The target is a KTSC domain-containing protein from Methanosphaera stadtmanae.

Target sequence: MDRIPVESSYINSVGYDIHSSTLEIEFKPDYVVFDYLNVPYSVYVAFMNSSSLGKFFHKYIKHHYQDVQII

Starting nanobody, numbered sequentially along the chain: EVQLVESGGGLVQPGGSLRLSCAASGFTDDDYFIAWFRQAPGKEREGVSGILPEFSVTYYADSVKGRFTISSDNAKNTVYLQMNSLRPEDTAVYYCARASRPLDFTLIPAAYGYWGKGTLVTVSS

Predicted complex (target, then binder):
Amino acid sequence: MDRIPVESSYINSVGYDIHSSTLEIEFKPDYVVFDYLNVPYSVYVAFMNSSSLGKFFHKYIKHHYQDVQII
Amino acid sequence: EVQLVESGGGLVQPGGSLRLSCAASGFTDDDYFIAWFRQAPGKEREGVSGILPEFSVTYYADSVKGRFTISSDNAKNTVYLQMNSLRPEDTAVYYCARASRPLDFTLIPAAYGYWGKGTLVTVSS
């Protein structure tokens, strides 16, 4: 999955696959990659437009969707 | 109990500006989408703009994009709608509403469980 670099102290890059509704996040500093399953497109858009990607992730994504570590 | 109180409506000339306020009380978190809706005479209630206050995630209907700005003051639990370049077709009762569920960012009235009483905006020469 292609990822877009982002400006965050916690997140390095983010990708989204609209066909599978899978959100993929690469985290700093170890560059581990997680997939989050069944994330609505509207949540992805809100995430990418939020004032803090790290805080949004913790509040609305972490523990809200099944996750799978890819890397 | 959640309460939403709108203010700032009034009569304004075309091309003028108004700032609406939505004072929220009875809730302590800001993870619910807050939106402005409007209903003109003889029309269905329609979404205007919305915000997720903690993260400043904003949405606008195409008809108001570039003219209206939604913002929040989380210390006051208040959401604002700055309306510029007003037109006669912006005449409506404006309602503040809060989404029924977290993570629901749609501008569809059915998604909202809490409503203010509305404030009238009249744009007329």

All structures and binding effects described here are computed, and none has been measured.

The first candidate, F55L+P102K+A111D, is predicted to strengthen binding and becomes the working design. The starting nanobody has no reliable placement on the target. Now Leu55 in CDR2 lies against target Lys55, Phe56 and Tyr60, while its backbone hydrogen-bonds to target Ser51. Lys102 in CDR3 rests on Tyr60, and Asp111 makes no lasting contact. Flexible leucine may fit better than a rigid ring, but no swap is tested alone.

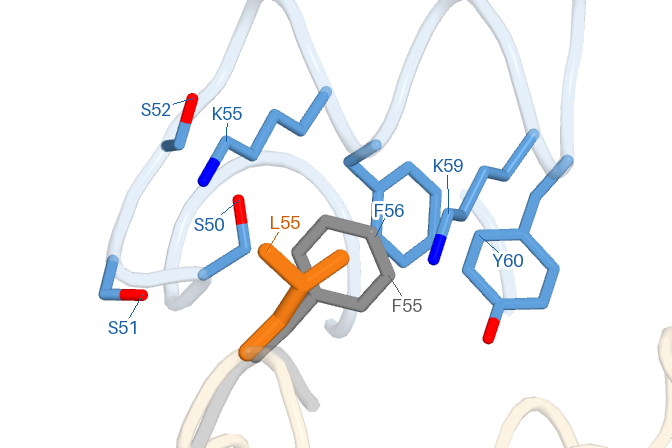
F55L beside target Ser51, Lys55, Phe56 and Tyr60, with the old side chain gray, the new one orange and target residues blue. Only one of the repeated predictions is pictured each time, with dashes for its possible hydrogen bonds; a bond that most other predictions lack is treated as absent in the text.

S56N is predicted to be beneficial and is kept. Ser56 in CDR2 grazes target Asn49 and Ser51, whereas asparagine grazes only Asn49, so the contacts do not explain the gain.

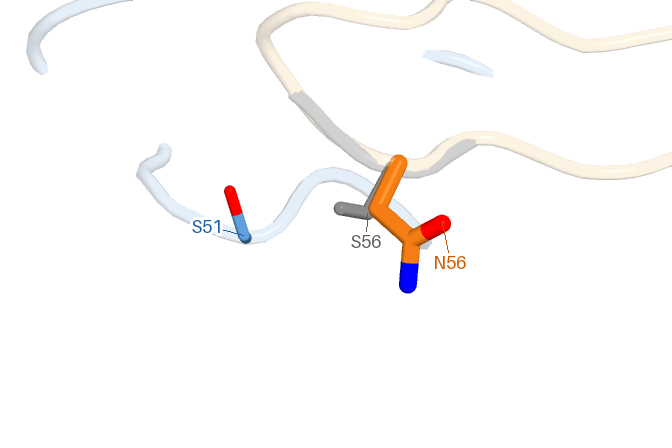
S56N near target Ser51.

For Y32I+N56V+L103F, the predicted effect is negative, and the swaps are dropped. Binder Tyr32 (CDR1) and Asn56 only skim the target, but Leu103 (CDR3) sits against target Tyr60 and His64. The variant cannot be placed reliably. Phenylalanine may be too bulky at 103, although either other swap could be responsible.

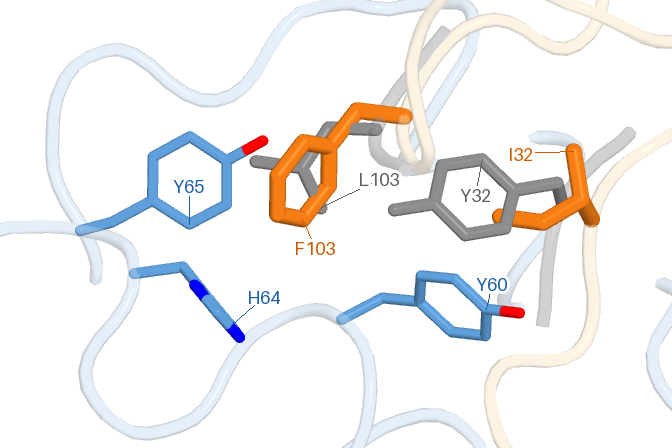
L103F and Y32I with target Tyr60, His64 and Tyr65.

E54D+L55H+L103W is predicted to weaken binding greatly and is discarded. In the working design, Glu54 in CDR2 forms a salt bridge with target Lys59. Aspartate shortens that reach, while histidine adds polarity and tryptophan adds bulk where two leucines meet the target's aromatic rings. Any of these could explain why no dependable complex emerges.

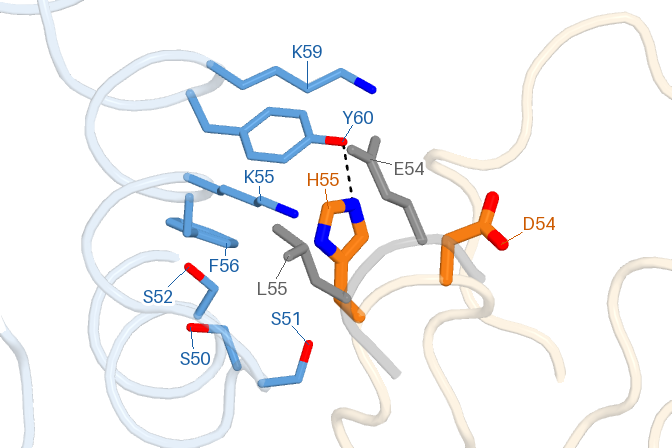
L55H and E54D with target Ser51, Lys55, Phe56, Lys59 and Tyr60.

The predicted effect of E54Y+N56R is strongly negative, so the working design stands. Tyrosine removes the charge that pairs with target Lys59, and arginine brings a long, positive side chain to a position that only brushes target Asn49. The binding mode becomes uncertain, plausibly through loss of the salt bridge.

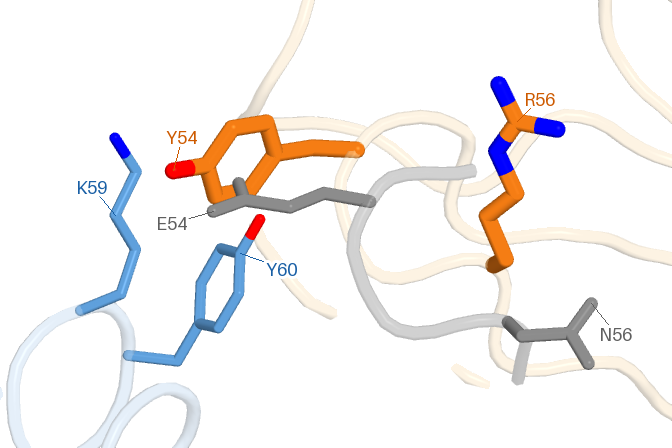
E54Y and N56R with target Lys59 and Tyr60.

L55G+Y59K+F105W is predicted to be highly deleterious and is set aside. Binder Tyr59 (CDR2) touches target Val45 and hydrogen-bonds to the Ser42 backbone, while Phe105 (CDR3) nestles among target Val43, Ala46, Phe56 and Tyr60. The swaps remove the leucine side chain, put a charge beside Val45 and enlarge a well-surrounded ring. With no credible arrangement for the variant, their effects cannot be separated.

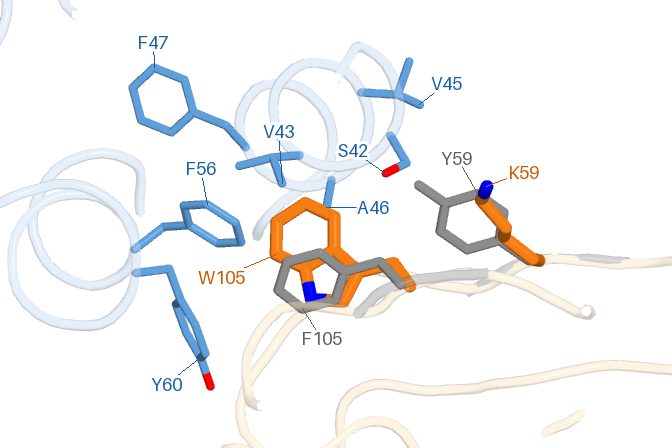
F105W and Y59K, overlaid on the working design's pose, with target Ser42, Val43, Val45, Ala46, Phe56 and Tyr60.

With D31W+V57N+K102M, binding is predicted to weaken sharply, and nothing is retained. Asp31 in CDR1 makes another salt bridge to target Lys59, and its backbone hydrogen-bonds to Tyr60. Val57 in CDR2 leans on target Ala46 and Ser50. Losing the acid, making position 57 polar or replacing Lys102 beside Tyr60 could each contribute to the lack of a well-defined complex.

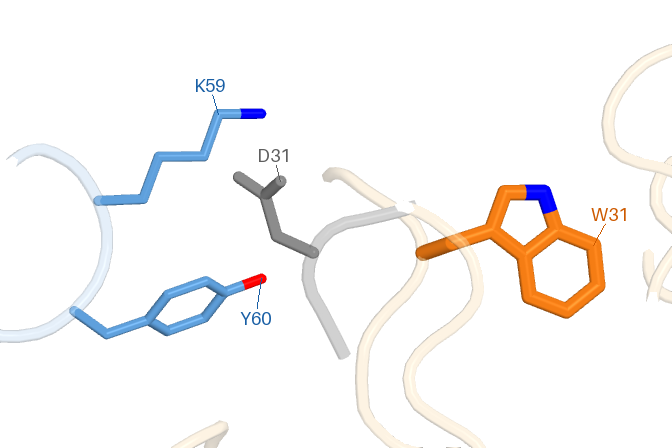
D31W, superimposed on the working design's pose, with target Lys59 and Tyr60.

I108E is predicted to weaken binding and is not adopted. Neither residue at this CDR3 position holds a contact with the target. The cause may be indirect, for instance if isoleucine helps support the loop.

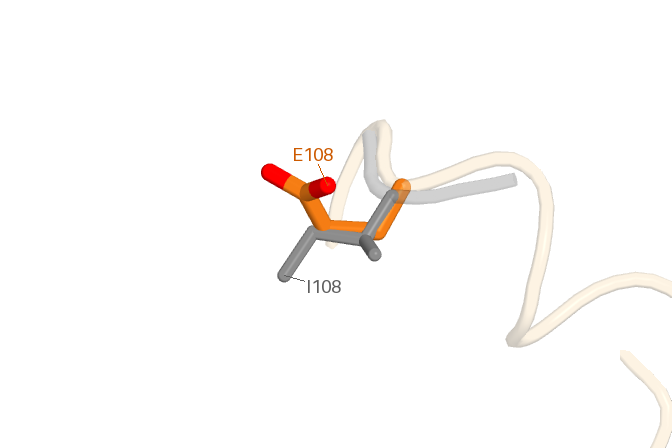
I108E, with no target residue near enough to draw.

D30N is predicted to be roughly neutral, and Asp30 stays. This CDR1 aspartate just brushes target Tyr60, and asparagine makes no persistent contact, suggesting that the charge matters little here.

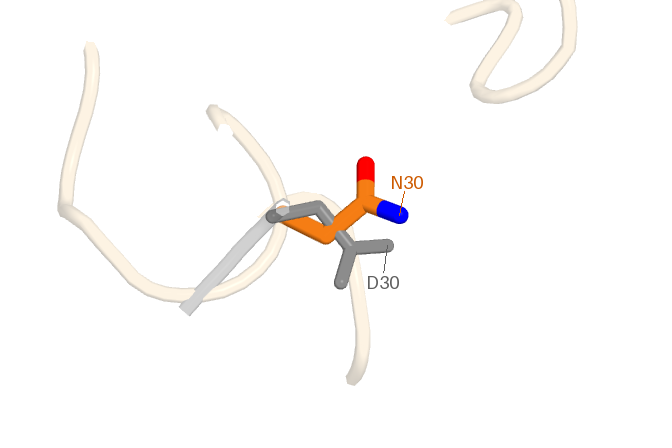
D30N, with no target residue within drawing range.

For L52Y+L103I, the predicted effect is strongly negative, and both leucines remain. Leu52 in CDR2 lies against target Phe56 and Tyr60, and Leu103 against Tyr60 and His64. Tyrosine is larger and isoleucine branches closer to the backbone, so either might spoil the fit. The variant finds no convincing placement.

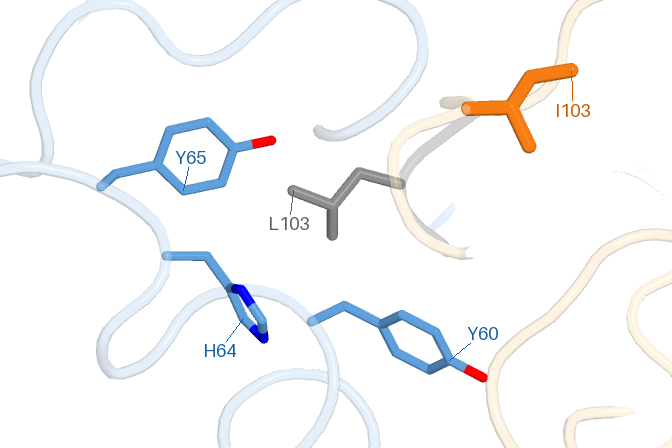
L103I, laid onto the working design's pose, with target Tyr60, His64 and Tyr65.

L55K alone is predicted to weaken binding greatly and is rejected. Leucine's contacts with target Ser51, Lys55, Phe56 and Tyr60 give way to an uncertain binding mode. Lysine could in principle keep the backbone hydrogen bonds, so the likely problem is a positive charge next to two aromatic rings and the target's own Lys55. A need for a nonpolar side chain here would also fit the histidine and glycine candidates.

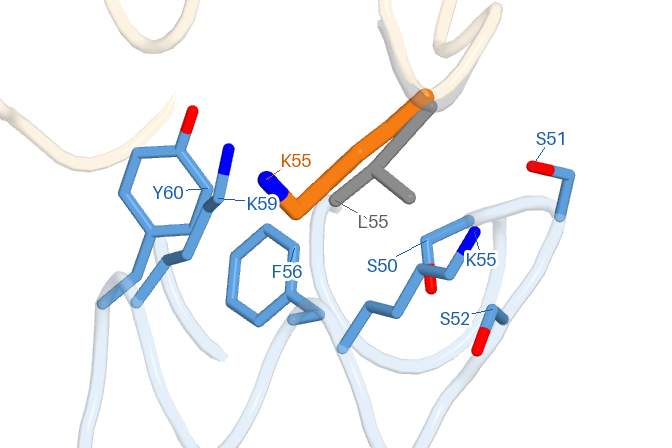
L55K, overlaid on the working design's pose, with target Ser51, Lys55, Phe56 and Tyr60.

D31I+K102F+L103Q is predicted to be severely deleterious and goes no further. It removes the Asp31 salt bridge to target Lys59, sets a ring where Lys102 meets target Tyr60, and puts a polar amide in place of Leu103. No reliable complex results, and the loss cannot be assigned to one swap.

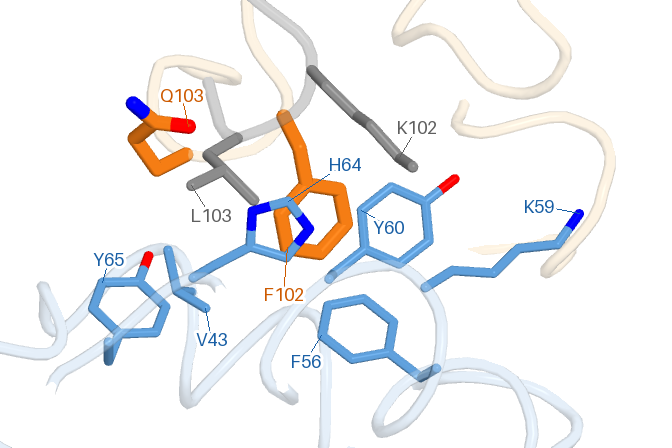
L103Q and K102F, placed on the working design's pose, with target Lys59, Tyr60, His64 and Tyr65.

The predicted effect of T58I is positive, and it enters the working design. Neither residue at this CDR2 position engages the target consistently. Neighbouring binder Tyr59 loses its hydrogen bond to the target Ser42 backbone and now bonds to that of Ala46. This suggests a small local adjustment but does not clearly explain the gain.

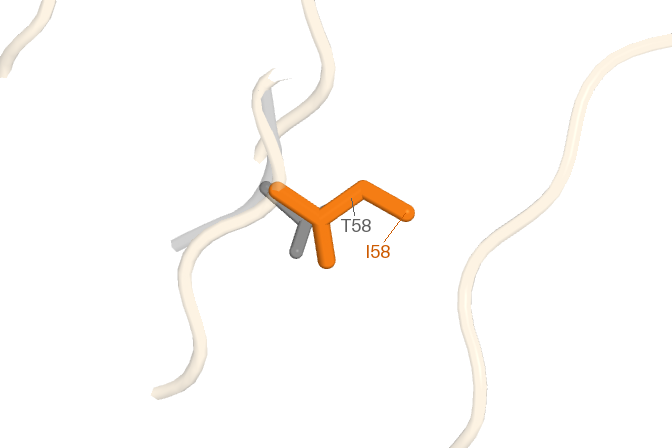
T58I, with no target residue close enough to show.

Y59F+R101N is predicted to strengthen binding, and both swaps are carried forward. Phe59 gives up the hydrogen bond to target Ala46 and instead rests against both Val45 and Ala46, a nonpolar patch that plausibly suits a plain ring. Binder Val57 loses a contact with target Asn49. Position 101 in CDR3 has no stable contact before or after, yet may share the credit.

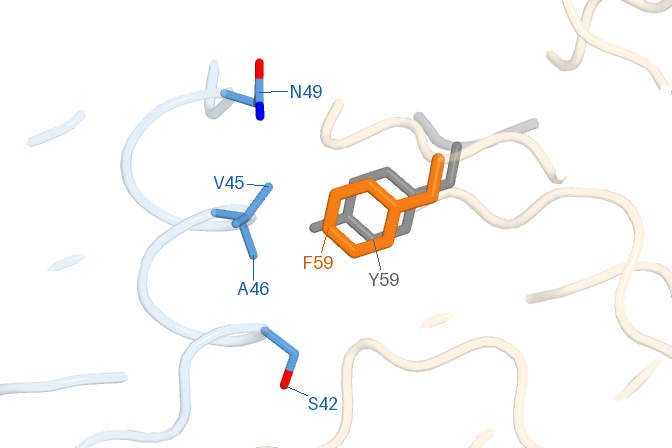
Y59F with target Ser42, Val45, Ala46 and Asn49.

D31E+L52R+V57A is predicted to weaken binding markedly and is not kept. Glutamate preserves the charge facing target Lys59 but lengthens the side chain. Arginine brings charge against target Phe56 and Tyr60, and alanine offers less surface to Ala46 and Ser50. The variant has no trustworthy placement, and any of the three may contribute.

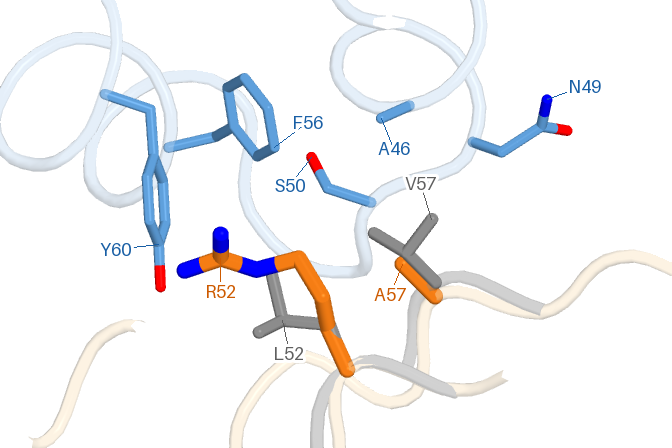
V57A and L52R, superimposed on the working design's pose, with target Ala46, Ser50, Phe56 and Tyr60.

Restoring two starting residues with F59Y+K102P is predicted to be deleterious, leaving the working design unchanged. Tyr59 regains its hydrogen bond to the target Ala46 backbone but loses the nonpolar contact with that residue. Lys102 lies along target Tyr60 and by now hydrogen-bonds to the Lys59 backbone, whereas proline loses that bond and only grazes the ring. Both reversions may matter.

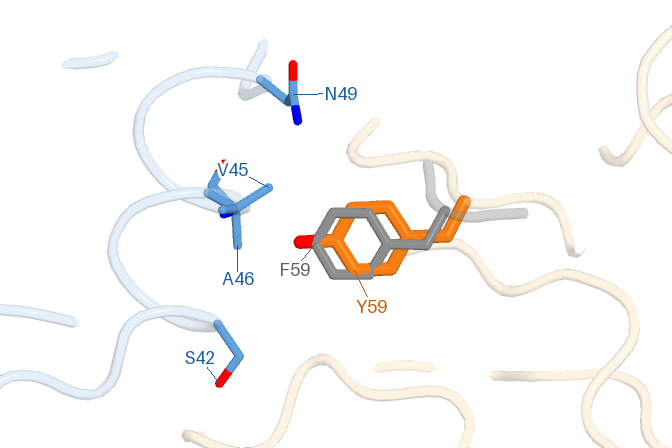
F59Y with target Ser42, Val45, Ala46 and Asn49.

The best design overall carries F55L+S56N+T58I+Y59F+R101N+P102K+A111D. It is predicted to bind far better than the starting nanobody, with moderate confidence in the modelled interface.

Final sequence: EVQLVESGGGLVQPGGSLRLSCAASGFTDDDYFIAWFRQAPGKEREGVSGILPELNVIFYADSVKGRFTISSDNAKNTVYLQMNSLRPEDTAVYYCARASNKLDFTLIPADYGYWGKGTLVTVSS

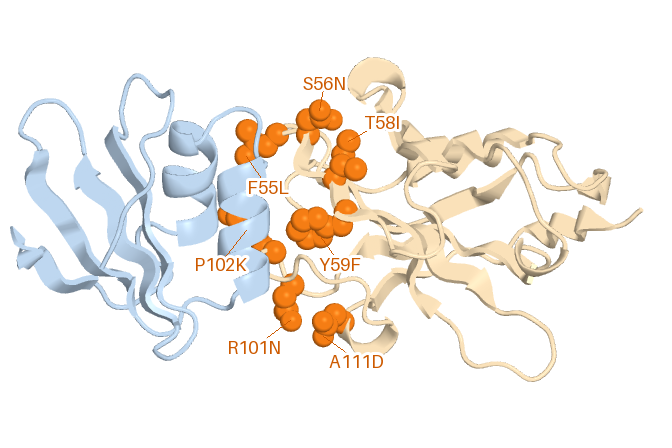
The final complex, with the target pale blue, the binder pale orange and side chains that differ from the start as orange spheres.

The predictions favor a binder that covers target Phe56 and Tyr60 with well-fitted nonpolar side chains: Leu52, Leu55 and Phe105, with Leu103 between Tyr60 and His64. The backbone of Leu55 also anchors to target Ser51. Binder Val57 and Phe59 extend the cover across target Val45, Ala46 and Ser50. Around target Lys59, the favored arrangement is two acids, Asp31 and Glu54, pairing with its charge, and binder Lys102 bonding to its backbone while lying along Tyr60.

The clearest thing to avoid is lysine at binder position 55. The predictions also disfavor resizing or adding polarity to the nonpolar contacts and altering either of those two acids, although this evidence comes from combined swaps. Positions with little or no contact still count: the predictions favor Asn56 and Ile58 and disfavor glutamate at 108.